# Nanobody design against a putative Bacteroidota endonuclease

The target is a putative endonuclease from Bacteroidota.

Target sequence: MYFVYIIFSTSHHRYYIGQTQDFDDRIIRHNSGYEKSTFPYRPWVLKCLITKTSRSEAMLLEKKLKNLNKQRLEMFIEKYGGRDEA

Starting nanobody, numbered sequentially along the chain: EVQLVESGGGLVQTGDSLRLSCAASGSTSPFFIMAWFRQAPGKQRELVARVTNGGGTNYADFAKVRFTISRDTAKQTVYLQMSSLRPEDTAVYYCAVLEGLEYYWGQGTQVTVSS

This is the structural model for those sequences.
Amino acid sequence: MYFVYIIFSTSHHRYYIGQTQDFDDRIIRHNSGYEKSTFPYRPWVLKCLITKTSRSEAMLLEKKLKNLNKQRLEMFIEKYGGRDEA
Amino acid sequence: EVQLVESGGGLVQTGDSLRLSCAASGSTSPFFIMAWFRQAPGKQRELVARVTNGGGTNYADFAKVRFTISRDTAKQTVYLQMSSLRPEDTAVYYCAVLEGLEYYWGQGTQVTVSS
């Protein structure tokens, strides 16, 4: 099981897109400073969590999301995040 | 302030069913994730199941067949339906919600399955 997630920095108005096999461990890492790219922009809130059964599908989705501009990413979150699955 | 009220635990026999409930409050927005974890004596706390605000679910391998998580979003309440219970399911079951990127925990409810 592979997780693709989107988090948002409420104080810095930034998105971060990640992929992991262990979501619960990964959020601990974001909070504890082991993820240098996200630590300075805390606090974060979860905006999207999508599950894929294969690594290749998860990697493709992560790459797609990272290539979206802010407007397109927000449209994706509106449609598939928070309240619904993709 | 996040508050969690768990109920439904108890002593049951092998093969019985049991339904846990947890009502959550204290957030200005819906909790994105509600979950159940468990901790058996001498073991680390482990995920049982989680459910998102959109209804997506994830189960631990031991729970996939015998347990069902669900939520009532209007009430911010999460349920765990446990069936075909076994002595190895004996544990304290903790309700959890994700606020920001931190889990907030209930006090736990004891489930004991006798042979």

All structures and binding outcomes here are computer predictions, not measurements.

## CDR2 and neighbouring loops

Trial 1 is P30W/R50Y/N53D/G100I, and computed binding falls far below that of the starting design, our initial baseline. Binder R50 forms a salt bridge with target D24, which a neutral tyrosine cannot reproduce. The other three positions make little or no contact beforehand. Losing the charge pair is a plausible cause, but the variant has no reliable pose and the four changes cannot be separated.

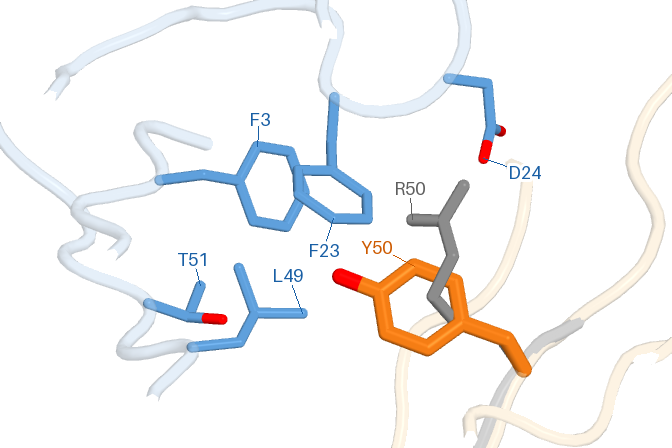
R50Y, overlaid on the earlier pose near target F23, D24 and L49, with the old side chain gray, the new one orange and target residues blue. These views use one predicted model apiece and draw its polar contacts as dashes; a bond that most other predictions lack is treated as absent in the text.

Trial 2 makes the single change G54Q, and the modelled interaction gets stronger. The binder's glycine only grazes target G82 and R83. Glutamine packs against both and hydrogen-bonds to the backbone of target E78, G81, G82 and R83. Its long reach and amide tip appear well suited to this exposed main chain. Binder I33 loses contact with target F23, but the net result is a gain, and this becomes the baseline.

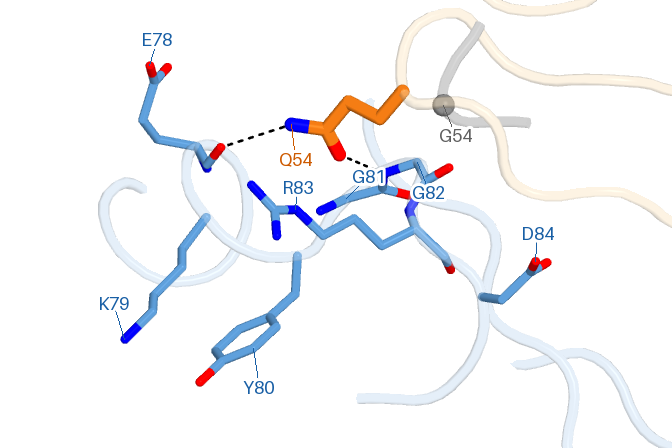
G54Q beside the target stretch from E78 to D84.

With T52A/Y103S in trial 3, computed binding drops sharply. Binder T52 sits against target G82 and hydrogen-bonds to its backbone, while binder Y103, in CDR3, hydrogen-bonds to target D24 and lies against D24 and I27. Alanine has no hydroxyl, and serine lacks the ring's reach and surface. Either loss could matter, and no dependable pose remains to tell them apart.

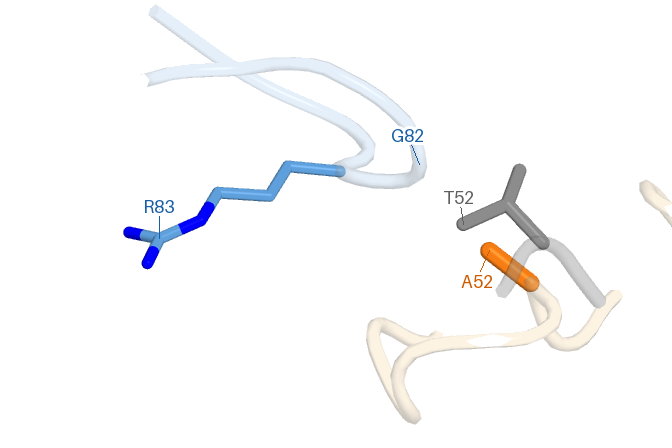
T52A next to target G82 and R83.

Trial 4, G56I, leaves the modelled interaction much weaker. Binder G56 makes a main-chain hydrogen bond with target G82, whereas isoleucine only brushes target L49. Binder N53 gains contact with G82, but T52 loses its hold on that residue and Q54 loses its bond to target E78. The loop probably needs glycine's small size or backbone freedom to lie this close.

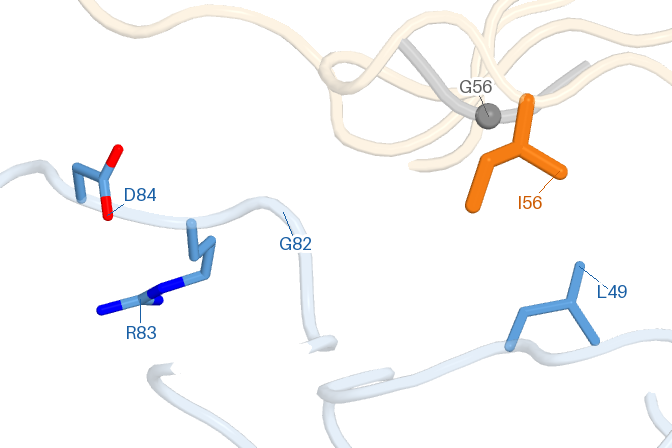
G56I with target L49, G82, R83 and D84.

In trial 5, Q54S/T57R/E102S/Y103P sends computed binding steeply down, with no trustworthy pose. Serine is probably too short for binder Q54's hydrogen bonds, and proline cannot supply Y103's bond to target D24. Binder T57 has a backbone hydrogen bond to target D84 that may also be disturbed, while E102 hardly meets target N31. No single change can be blamed.

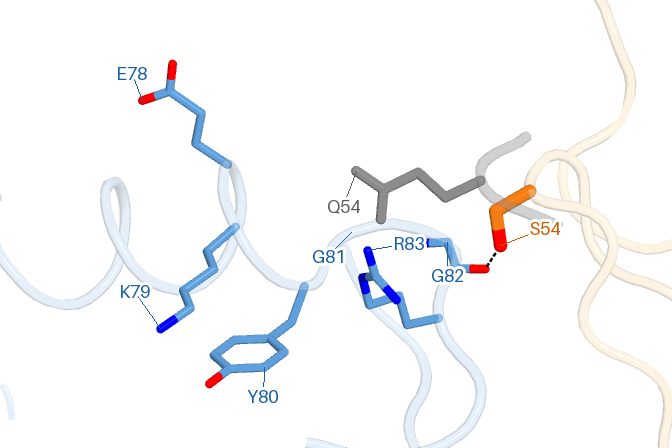
Q54S alongside target residues E78 to R83.

## Around target D24 and L46

Trial 6 combines I33T/R50H, and the modelled interaction weakens greatly. Binder I33 rests on target L46, a hydrophobic neighbour less suited to polar threonine. Histidine is shorter than arginine and mostly neutral, so it is a poor partner for target D24. These are chemical inferences, since the variant cannot be placed with confidence.

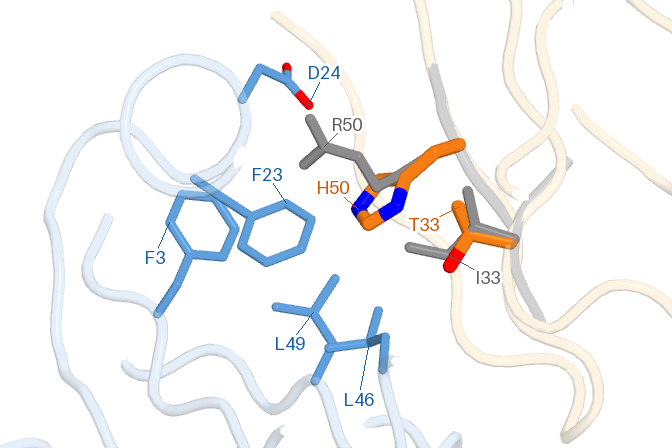
R50H and I33T, overlaid on the earlier pose near target F23, D24 and L46.

Computed binding also plunges in trial 7, R50I/G56F, again without a credible pose. Isoleucine removes the binder's charge opposite target D24, and phenylalanine adds bulk where the loop meets target G82. Since a large side chain at binder position 56 is harmful alone in trial 4, this says little about R50 itself.

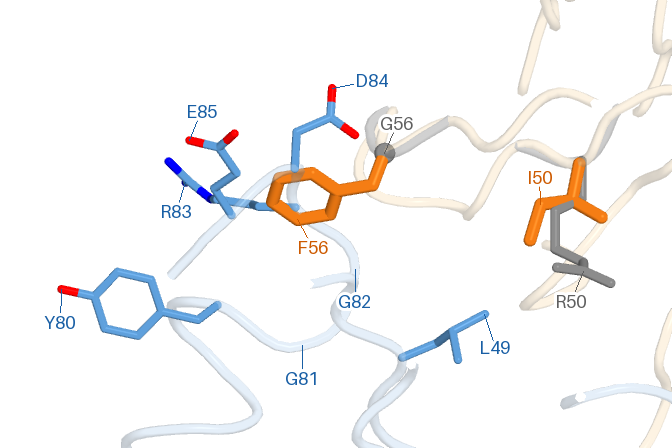
G56F and R50I, overlaid on the earlier pose with target L49 and Y80 to E85.

Trial 8 brings T28D/L98I, and computed binding goes up. Binder position 28 has no lasting target contact before or after. In CDR3, L98 lies against target L46, and its replacement reaches target F23. Binder F32 also gains contact with target L49. Isoleucine's branching may fit this hydrophobic patch better, though the aspartate could contribute too. Both changes join the baseline.

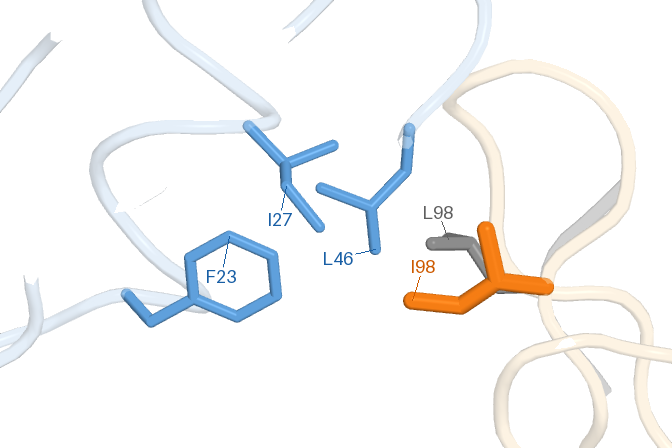
L98I among target F23, I27 and L46.

## The target loop around G82

Trial 9 is Q54G/G56S, which makes the modelled interaction far weaker. Returning binder position 54 to glycine gives up the glutamine's hydrogen bonds. S56 touches target R83 and hydrogen-bonds to D84, but the main-chain bond to target G82 disappears, as does binder T57's bond to D84. Binder I33 regains target F23, yet the new contacts evidently do not make up for the old.

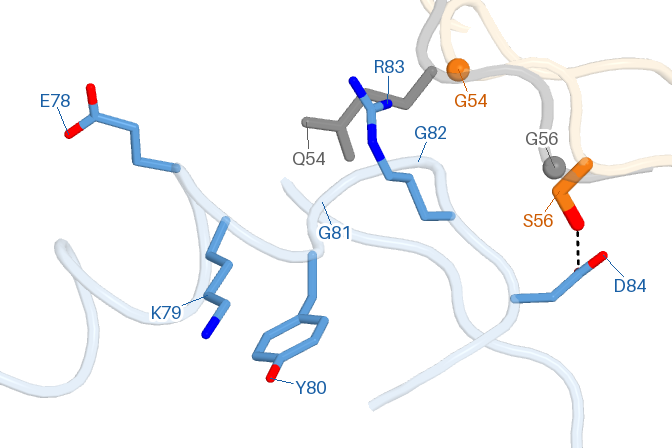
Q54G and G56S against target residues E78 to D84.

For F32L/Q54T/G55A/G56Y in trial 10, computed binding is down by a wide margin. Binder F32, in CDR1, spans target L46 to L49 plus G81 and G82, while leucine covers only L46 to C48. T54 merely skims target Y80, and neither A55 nor Y56 keeps a steady contact. Binder T52 and T57 lose their bonds too, so CDR2 seems to let go of the target loop.

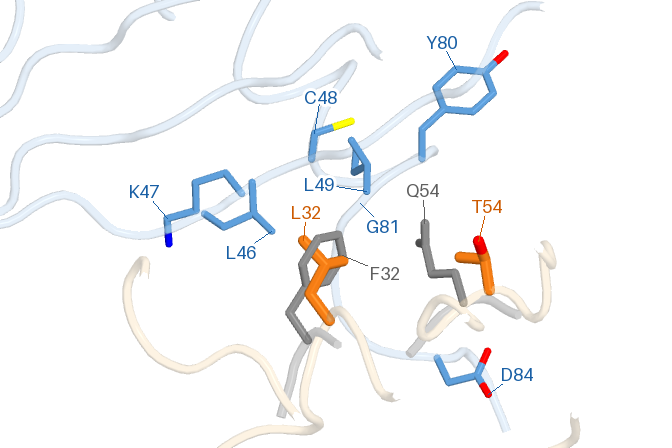
F32L and Q54T with target L46 to L49, Y80, G81 and D84.

Trial 11 changes only T52N, and the modelled interaction becomes much weaker, with no convincing pose. Asparagine can form hydrogen bonds, so polarity alone is apparently insufficient. The binder threonine's compact shape probably places its hydroxyl just where the backbone of target G82 can use it.

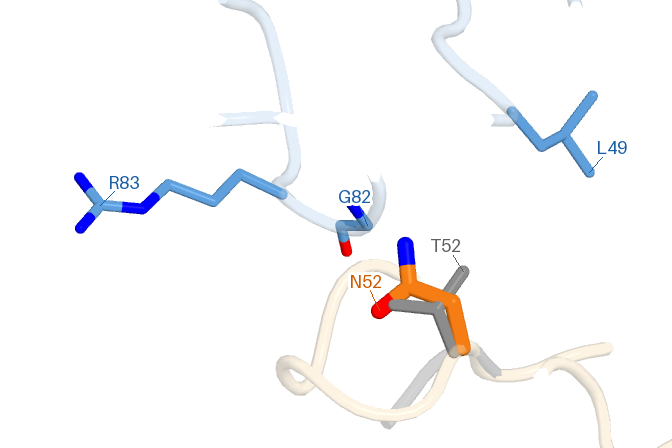
T52N, overlaid on the earlier pose near target L49, G82 and R83.

## Near target F3 and L49

Trial 12, S29E/I33V/N58Q/E102Q, raises computed binding. Binder position 29 stays clear of the target, and V33 has only light contact with target L46 and L49, where isoleucine packs on L46. Binder Q58 rests on target F3 as asparagine does, and position 102 still just grazes target N31. Binder Q54 even loses its bond to target R83. The contacts do not explain the gain, and all four changes enter the baseline together.

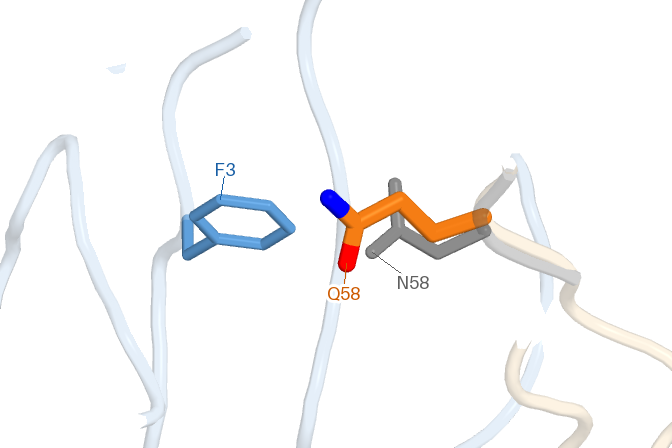
N58Q next to target F3.

In trial 13, T52I/I98L cuts computed binding heavily. The pose shifts: binder I52, lacking a hydroxyl for target G82, settles against target F3, L49 and T51. L98 touches target F23 and I27 rather than F23 and L46. Binder E29 gains a salt bridge and P30 a backbone bond with target R83. However, the binder loses F32's contact with L49, F37's with D24 and Q54's bond to E78. The new contacts appear to belong to a poorer overall fit.

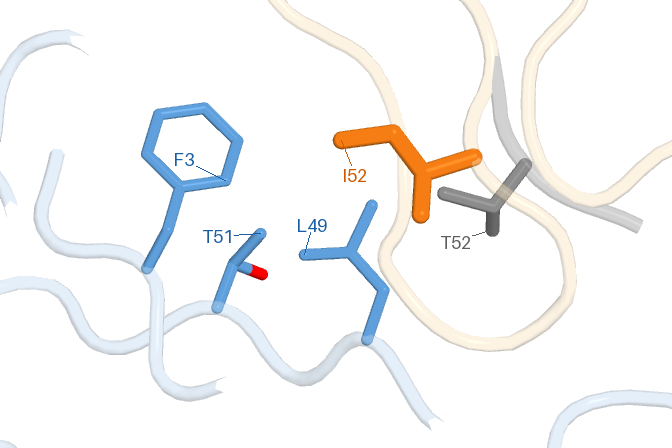
T52I near target F3, L49 and T51, with the old binder overlaid on the new pose.

## CDR3 and the target helix at N31

Trial 14 pairs Q54L/Q102Y, and the modelled interaction gets weaker. Binder L54 packs along target Y80 to R83 but has no side-chain hydrogen bonds to offer. Binder Y102 and L101 both gain packing against target N31. More contact with a worse result suggests that the glutamine's bonds at position 54 matter, although the tyrosine may share the blame.

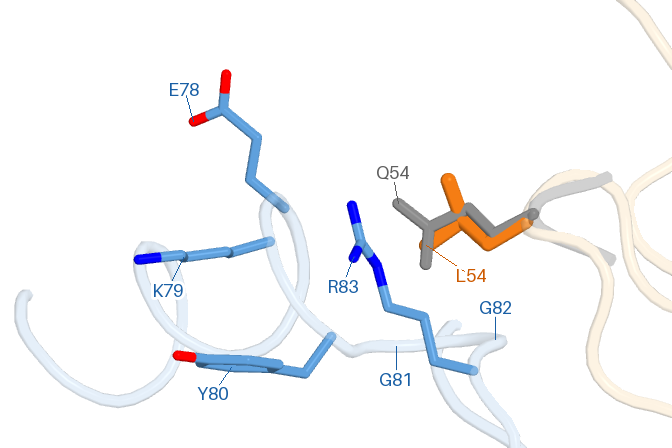
Q54L beside target residues E78 to R83.

Trial 15 is L101K alone, and computed binding collapses, leaving no reliable pose. Binder L101 nestles among target I7, I27, H30, W44 and L46, while its backbone hydrogen-bonds to N31 and W44. Lysine would bring a charge into this largely hydrophobic pocket, which is probably costly.

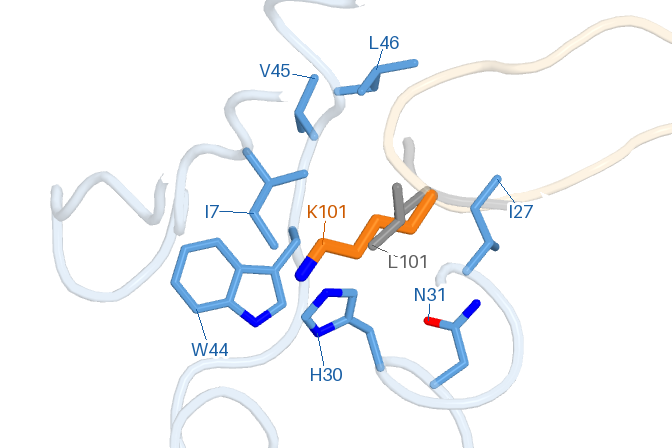
L101K, overlaid on the earlier pose among target I7, I27, H30, W44 and L46.

With G100T in trial 16, computed binding is essentially unchanged, so the baseline stays. Binder G100 has a main-chain hydrogen bond with target L46, while threonine instead touches target P43. Binder F37 loses contact with target D24, and I98 with L46. The contacts do not show clearly why these losses cost so little.

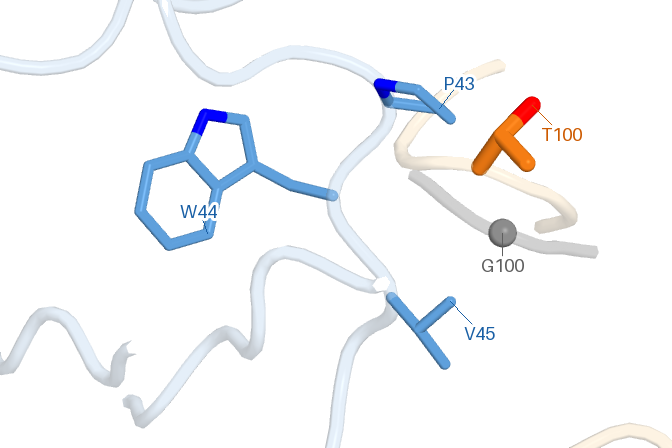
G100T near target P43, W44 and V45.

## What the target wants from a binder

The best design is the one from trial 12, carrying T28D/S29E/I33V/G54Q/N58Q/L98I/E102Q. Its interface is confidently predicted, and its computed binding is far stronger than at the start.

Final nanobody: EVQLVESGGGLVQTGDSLRLSCAASGSDEPFFVMAWFRQAPGKQRELVARVTNQGGTQYADFAKVRFTISRDTAKQTVYLQMSSLRPEDTAVYYCAVIEGLQYYWGQGTQVTVSS

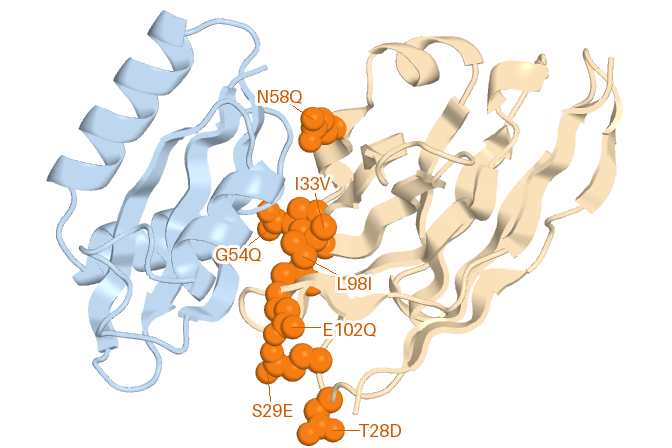
The final complex, with the target pale blue, the binder pale orange and side chains that differ from the start as orange spheres.

The predictions favor a CDR2 that follows the backbone of the target loop around G82, with threonine at binder position 52, glutamine at 54 and glycine at 56. Each is supported by a single-change trial. They also favor leucine at 101 in the pocket by target W44, with binder F32 and I98 covering the hydrophobic surface around target L46. Binder R50 and Y103 supply a positive charge and a hydroxyl for target D24, though neither is tested alone.

The changes to avoid are a charge at binder position 101, bulk at 56, replacement of T52, and loss of the long amide side chain at 54. In these models, extra packing is a poor trade when it comes at the expense of hydrogen bonds to that target loop.